# Side-chain swaps in a nanobody against a bacterial VOC domain-containing protein

The target is a bacterial VOC domain-containing protein: MQIGHIELFVTDTAQARQFYEDVLGLEVTAVQGNGQFIWLKLADTEILLRPGLESPFISAYDQATAGLVLYTDNIDQTARTLARRGLKFQVNDGDDDCLTFTDPDGHWFQLVNPEDH

The starting nanobody, numbered sequentially along its chain: EVQLVESGGGLVQAGGSLRLSCVASGIIDGFAGAAWYRQPPGNERDWVATIIGKRELYADSVKGRFTVSRDNAKNTLYLQMNSLEPEDTATYYCWDFRYKIWGQGTLVTVSS

Folding the sequences together gives this model.
């Protein structure tokens, strides 16, 4: 068996689309259900944004129940691009050099260059 | 309660320098990650620079002229601004990534 796609439950699909399309730069490939279901593509990975309930607030990546790790060949260039687009990184530990963040609904991500780590 | 207070703004001639400060009250461990933003008159707040861990990131418009730094013993974030241009005129704000709070801002005016 293999992972087919990732589903992210969001409270406001239009707000979530703005984050994934405009900030993360993901391609929207399909819209279904009167705009409530939005398919996104990141390289070979498919992501579905779909309606869900508000999740409990989690203040740090290592306290989350799930995290998505995004690979990049140039972490500083990618981080500058995301910051310019409005991404606010989030940290919990003073000495942690990990670039972590959430979407508007609190889904956790980490930006990593796999060859540097 | 954590609060951020920016200072060091003022009127400066083009080509001049300023150093902005952002002092955090109520922080025990200093700044783990923070950023500077600016809001030009009549415009949205724009990202300027980020310091997080060992990384310093700069917007293209300020790279090579501005330097972000911190002194965690003093709970203070700095923005050194060199070779100032009229386009740098804005209210400058600090943002703390851990507490997710803004300061009140400090006005920088660069005259030609």
């Amino acid at each position: 068996m293999q992972i087919g796609h990732i589903e992210l439950f969001v409270t406001d699909t239009a707000q979530a689309r703005q984050f994934y399309e405009d900030v993360l730069g993901l391609e929207v490939t399909a819209v279904q259900g009167n705009g409530q279901f939005i398919w996104l593509k990141l390289a070979d990975t498919e992501i579905l944004l779909r309606p869900g309930l508000e999740s409990p607030f989690i203040s740090a990546y290592d306290q989350a129940t799930a995290g998505l790790v995004l690979y990049t060949d140039n972490i500083d260039q990618t981080a500058r691009t995301l910051a310019r687009r409005g991404l606010k990184f989030q940290v919990n530990d003073g000495d942690d050099d990990c670039l972590t963040f959430t979407d508007p609904d609190g889904h956790w991500f980490q930006l990593v260059n796999p060859e540097d780590h | 309660e954590v609060q951020l207070v920016e200072s060091g703004g003022g009127l400066v001639q083009a080509g001049g320098s300023l150093r902005l400060s952002c002092v955090a009250s109520g922080i025990i461990d200093g700044f783990a990650g923070a950023a500077w933003y600016r809001q030009p008159p009549g415009n949205e707040r724009d990202w300027v620079a980020t310091i997080i861990g060992k990384r310093e990131l700069y917007a293209d418009s300020v790279k090579g002229r501005f330097t972000v730094s911190r002194d965690n013993a003093k709970n203070t974030l700095y923005l050194q601004m060199n070779s100032l241009e009229p386009e740098d005129t804005a209210t400058y704000y600090c943002w703390d990534f851990r507490y997710k709070i803004w300061g009140q801002g400090t006005l920088v005016t660069v005259s030609s």

All structures and effects here are computed, not measured, and come from comparing predicted interfaces.

## 1. What happens when glutamine replaces Arg98?

R98Q removes a positive charge from the binder's CDR3, where Arg98 rests against the target's Val91. The swap is predicted to be neutral, so the starting design remains the reference, the best design so far. Gln98 touches Val91 too, which suggests that this contact needs no charge.

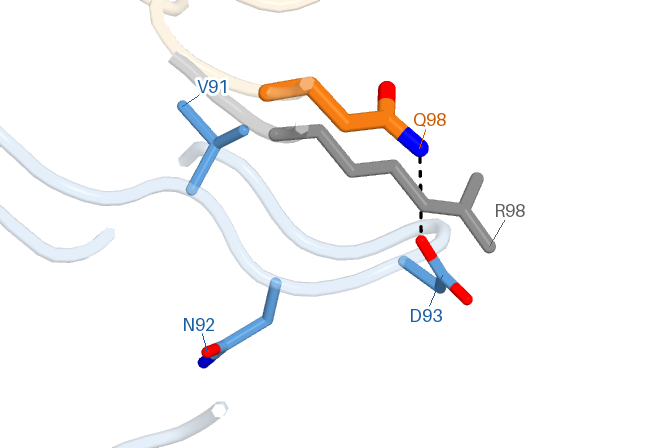
R98Q near the target's Val91, Asn92 and Asp93, with the old side chain gray, the new one orange and target residues blue. Throughout, dashed lines are the polar contacts of just the one model drawn; the discussion ignores those that don't recur across predictions.

## 2. How does tryptophan fare in place of Phe97?

F97W enlarges a CDR3 ring that lies against the target's Phe89 and Val91. This is computed to be strongly unfavorable, and the reference stays. The variant has no reliable predicted pose, so its contacts cannot be read. There may be too little room for the wider, rigid indole.

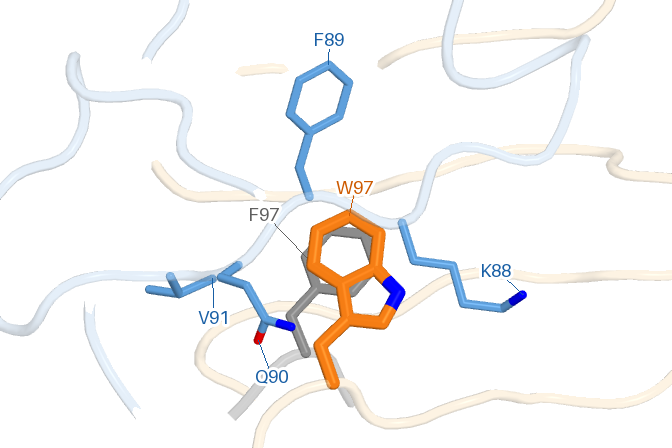
F97W beside target residues Lys88, Phe89, Gln90 and Val91.

## 3. What about methionine at the same position?

F97M trades the ring touching the target's Phe89 and Val91 for a flexible, nonpolar chain. The change is predicted to be beneficial and becomes the reference.

Met97 keeps both contacts, and its backbone now hydrogen-bonds to that of Val91. Elsewhere, the binder's Arg98 meets the target's Asp93, its Lys100 bonds to the backbone of target Ser59, and its Tyr58 forms a backbone hydrogen bond with target Arg80. A slimmer side chain probably lets CDR3 settle closer.

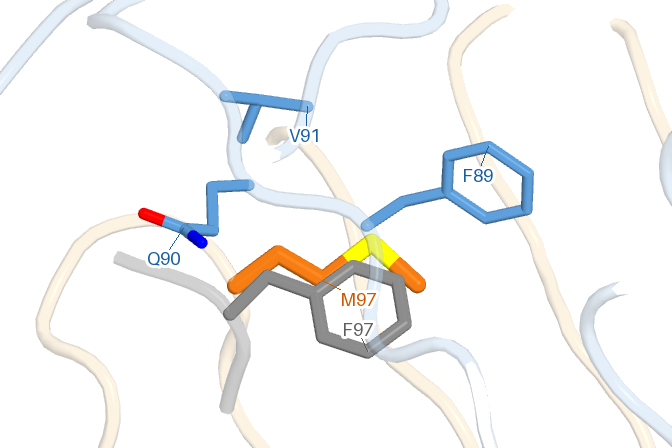
F97M with the target's Phe89, Gln90 and Val91.

## 4. What does lysine do in place of Tyr58?

Y58K alters a CDR2 residue that has a backbone hydrogen bond with the target's Arg80. The predicted effect is neutral, and the swap is not kept. Lys58 only grazes Arg80, while the target's Asp93 loses contact with binder Arg98 and gains it with binder Ala32. The tyrosine side chain appears to contribute little here.

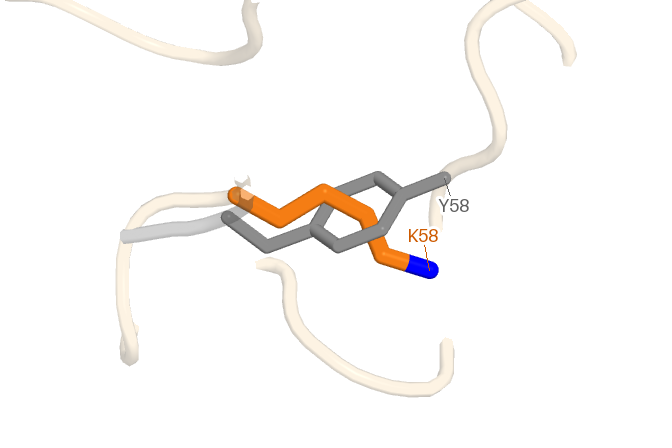
Y58K, with no target residue close enough to be drawn.

## 5. What follows from reversing the charge of Arg55?

R55E changes a CDR2 arginine that lies along the target's Ile75 and Leu99 and forms a salt bridge with Asp76. The result is predicted to be severely deleterious, leaving the reference unchanged. No dependable pose emerges. Glutamate would likely be repelled by Asp76, and it offers less nonpolar surface to Ile75 and Leu99.

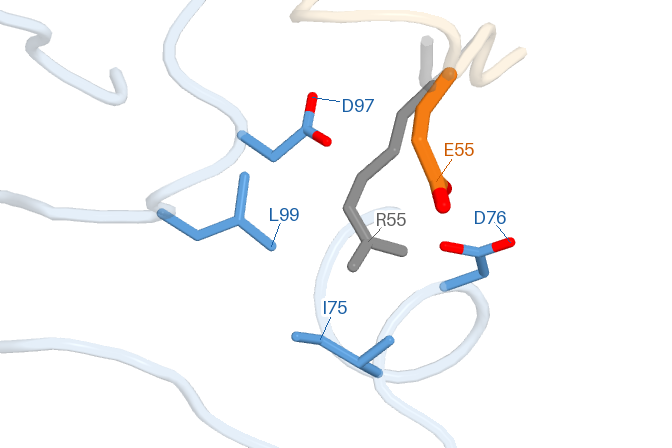
R55E laid onto the earlier design's pose, with the target's Ile75, Asp76, Asp97 and Leu99.

## 6. How does aspartate compare with Met97?

M97D puts a short acid where the binder's methionine touches the target's Phe89 and Val91 and pairs with the Val91 backbone. It is computed to be highly unfavorable and is discarded. The pose is too uncertain to inspect, but burying a carboxylate against these nonpolar residues would probably strip away its water with little in return.

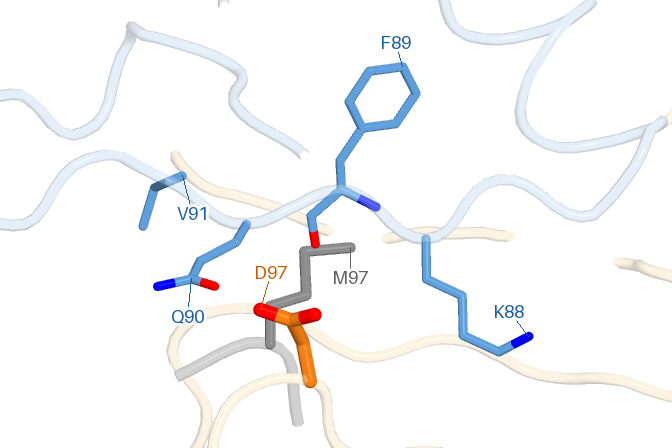
M97D next to the target's Lys88, Phe89, Gln90 and Val91.

## 7. And how does alanine compare with Met97?

M97A cuts the side chain touching the target's Phe89 and Val91 down to a methyl group. The swap is computed to be favorable, and Ala97 is carried forward in the new reference.

Alanine gives up Phe89 but keeps both the packing and the backbone hydrogen bond with Val91. The bond between binder Tyr58 and target Arg80 disappears. Alanine outranks methionine, which outranks phenylalanine, so a close backbone approach seems to matter more here than side-chain bulk.

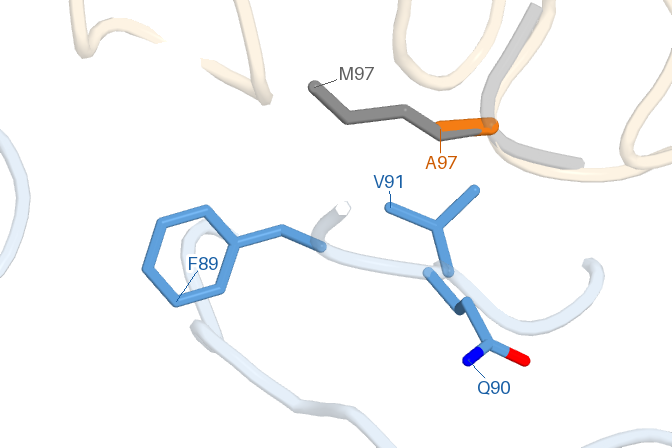
M97A alongside target residues Phe89, Gln90 and Val91.

## 8. What does glutamine at position 98 do next to Ala97?

R98Q is tried again on the current reference, where the binder's Arg98 still touches the target's Val91. This time it is predicted to be deleterious, and arginine stays. Gln98 lies against the target's Asn92 instead.

With a smaller neighbor at position 97, the arginine may be better placed to benefit from the target's acidic Asp93, though the contacts do not settle this. A swap's effect can depend on the design it is made in.

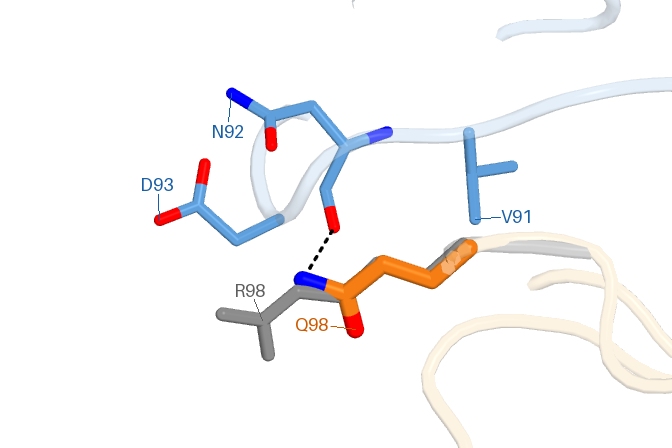
R98Q on the Ala97 design, with the target's Val91, Asn92 and Asp93.

## 9. What happens with isoleucine in place of Arg55?

R55I replaces a binder arginine that now touches the target's Ile75 and Leu99, pairs with Asp76 and hydrogen-bonds to the backbone of Asp97. The outcome is predicted to be neutral, so the reference holds. Ile55 rests on the target's Asp97 and Leu99 without either polar bond. Nonpolar packing can apparently make up for the lost salt bridge.

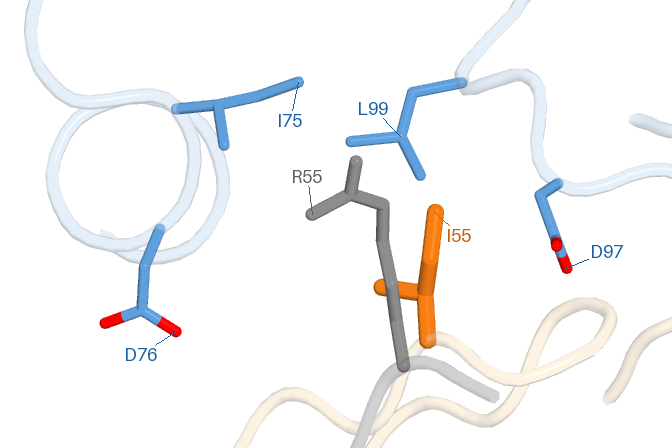
R55I among the target's Ile75, Asp76, Asp97 and Leu99.

## 10. How does an aromatic ring fare at position 55?

R55F puts phenylalanine in place of the arginine that packs against the target's Ile75 and Leu99 and bonds to Asp76 and Asp97. This too is computed to be neutral and is not adopted. Phe55 covers Ile75 and Leu99, and binder Tyr58 regains its backbone bond with target Arg80. Much of arginine's value here may lie in the surface it lays over that nonpolar patch.

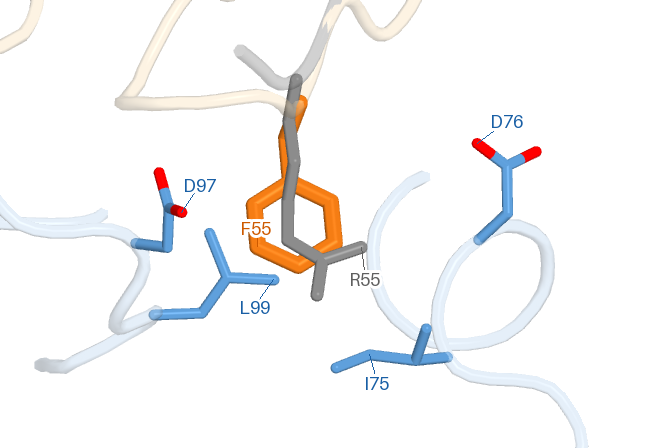
R55F with target residues Ile75, Asp76, Asp97 and Leu99.

## 11. What about lysine at position 55?

R55K keeps the positive charge of the binder's arginine, which contacts the target's Ile75, Asp76, Asp97 and Leu99. The swap is computed to be unfavorable, so Arg55 remains.

Lys55 preserves the salt bridge to Asp76 and touches Leu99, but loses Ile75 and the bond to the Asp97 backbone. Charge alone seems insufficient: lysine lacks both arginine's broad, hydrogen-bonding tip and the fully nonpolar surface of isoleucine or phenylalanine.

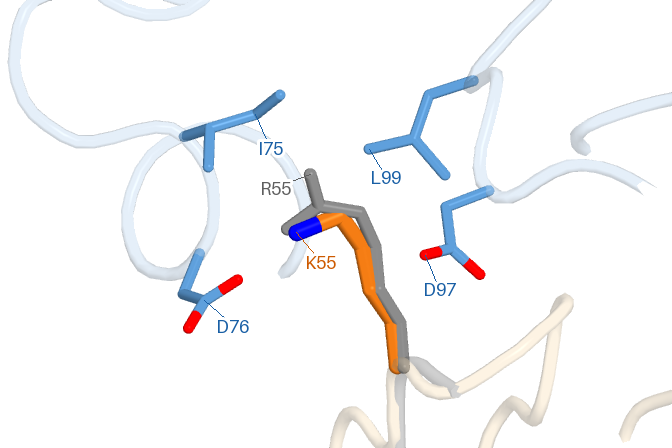
R55K shown with the target's Ile75, Asp76, Asp97 and Leu99.

## 12. What does tryptophan do in place of Ala32?

A32W adds a large ring in CDR1, where alanine only brushes the target's Val91, Asn92 and Gly94. The effect is predicted to be strongly deleterious, and the reference is unchanged. Trp32 reaches the target's Asp95, while binder Arg55 loses its bond to the backbone of target Asp97. A rigid, mostly nonpolar ring probably suits this acidic loop poorly and may disturb the neighboring fit.

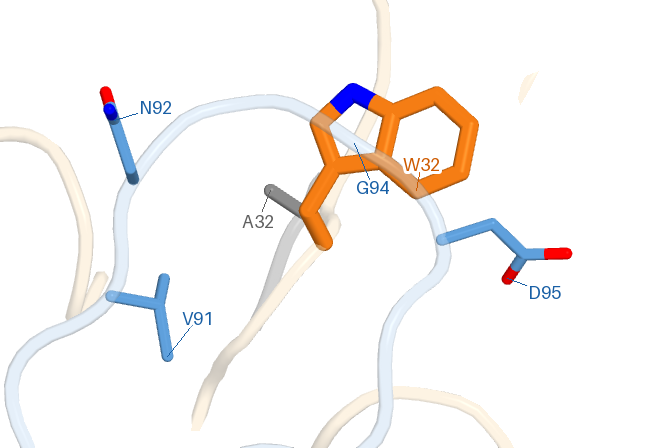
A32W by the target's Val91, Asn92, Gly94 and Asp95.

## 13. How does threonine compare with Arg55?

R55T puts a short, polar residue where the binder's arginine spans the target's Ile75 and Leu99 and bonds to Asp76 and Asp97. It is computed to be very unfavorable and is dropped. Thr55 makes no consistent contact with the target. It is branched like isoleucine, but is presumably too small and polar to replace arginine's packing.

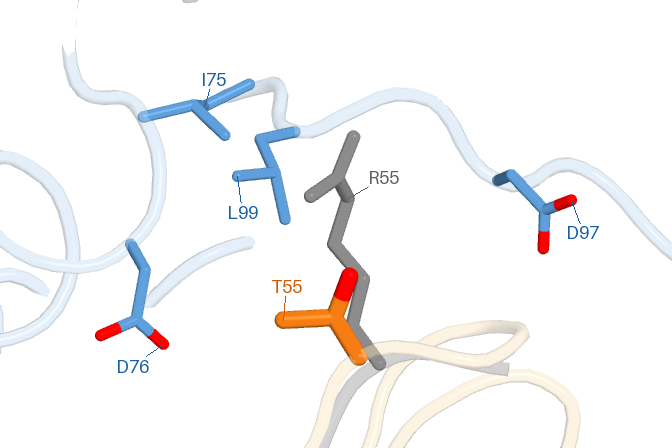
R55T near the target's Ile75, Asp76, Asp97 and Leu99.

## 14. What follows from giving Gly53 a hydroxyl side chain?

G53S changes a CDR2 glycine that lightly touches the target's Asp96 and Asp97. The swap is predicted to be deleterious, and glycine is retained.

Ser53 hydrogen-bonds to the backbones of target Asp96 and Cys98 and packs against Asp97, while binder Ala32 settles onto Val91. However, the binder's Lys54 and Arg55 both lose their hydrogen bonds to the target's Asp97. The new bonds seem to cost more in loop fit than they return.

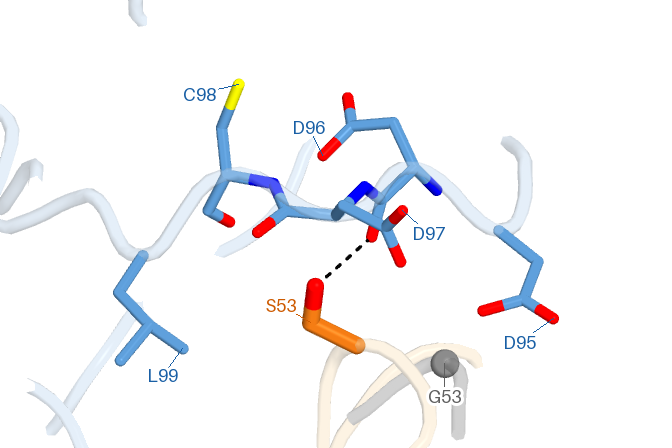
G53S beside the target's Asp95, Asp96, Asp97, Cys98 and Leu99.

## 15. What happens when arginine replaces Gly33?

G33R introduces a long, charged side chain in CDR1, where glycine just grazes the target's Val91. The change is computed to be strongly unfavorable, so the reference stands. No trustworthy pose is found. Although the nearby target loop is acidic, this position may leave no room for arginine.

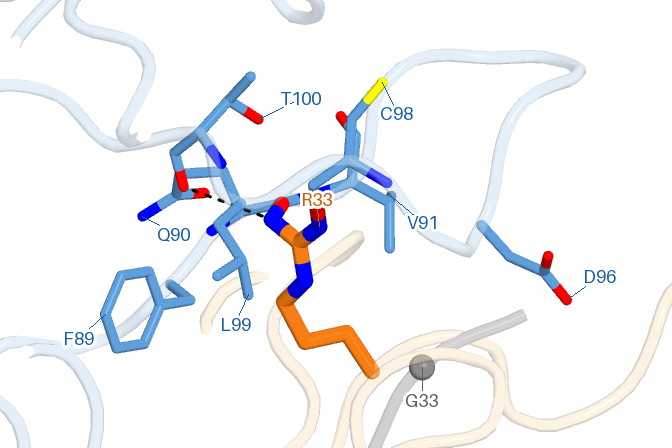
G33R with the target's Phe89, Gln90, Val91, Asp96, Cys98, Leu99 and Thr100.

## 16. How does lysine fare in place of Ala32?

A32K lengthens the CDR1 residue that skims the target's Val91, Asn92 and Gly94 and gives it a positive charge. It is predicted to be beneficial, and this design becomes the reference.

Lys32 lies against the target's Asp95 and forms a salt bridge with it. Tryptophan reaches the same residue in round 12, so contact alone is unlikely to explain the gain. A flexible chain with a complementary charge is the more plausible reason.

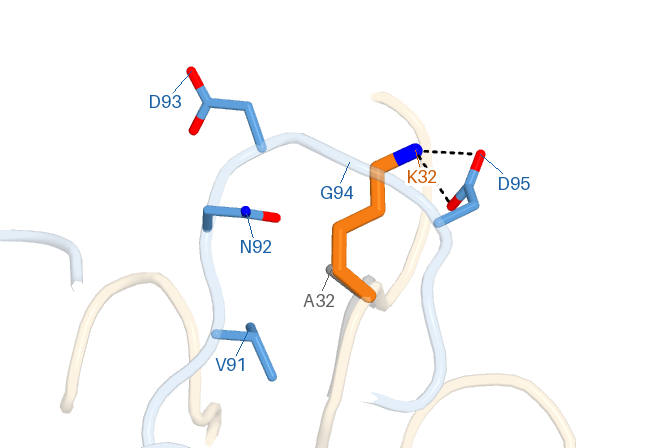
A32K with the target's Val91, Asn92, Asp93, Gly94 and Asp95.

## 17. What does histidine do in place of Gly53?

G53H places a ring at the binder glycine that sits lightly against the target's Asp96 and Asp97. The result is computed to be unfavorable, and the swap is not kept.

His53 touches the target's Val91, Asp96 and Asp97 and bonds to the backbones of Asp96 and Cys98. Binder Lys32 gains contact with Val91, and binder Ile52 shifts from Asp97 to Leu99. Meanwhile, binder Arg98 leaves Asp93, and binder Lys54 loses its backbone bond to Asp97. Serine breaks that bond too, which suggests that glycine lets this turn fit the target loop.

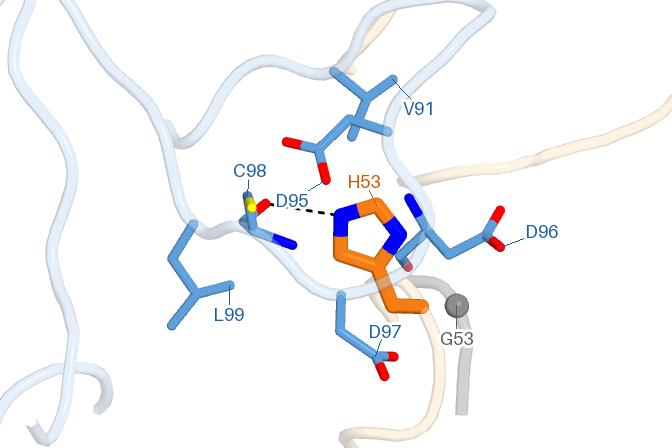
G53H among the target's Val91, Asp95, Asp96, Asp97, Cys98 and Leu99.

## Which design comes out ahead?

The best design is the reference from round 16, carrying A32K and F97A, the latter reached by way of methionine. Its interface is confidently modelled and is computed to be far more favorable than that of the starting design.

Its sequence is: EVQLVESGGGLVQAGGSLRLSCVASGIIDGFKGAAWYRQPPGNERDWVATIIGKRELYADSVKGRFTVSRDNAKNTLYLQMNSLEPEDTATYYCWDARYKIWGQGTLVTVSS

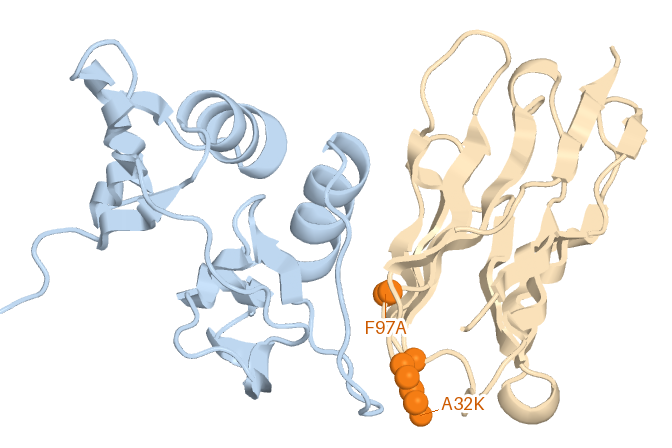
The whole final complex, with the target pale blue, the binder pale orange and the side chains that differ from the start as orange spheres.

## What does this target want from a binder?

The predictions favor a small, nonpolar residue at binder position 97, with its backbone paired to the target's Val91. Facing the target's acidic loop, they favor lysine at 32 for Asp95 and arginine at 98, which forms a salt bridge with Asp93 in the final model. Position 55 needs substantial packing near the target's Ile75 and Leu99: arginine supplies it while pairing with Asp76, and isoleucine or phenylalanine does about as well.

Untested binder residues carry the rest of the modelled interface. Trp47 and Leu57 cover the target helix around Arg80, and Ile52 touches Phe89, Val91 and Asp97. Tyr37, Trp95 and Trp102 surround the target's Lys88, while Lys54 and Lys100 provide hydrogen bonds.

The predictions argue against tryptophan at 32 or 97, acids at 55 or 97, and lysine or threonine at 55. They also favor keeping the glycines at 33 and 53, since every replacement tried is computed to be unfavorable, even those that add contacts.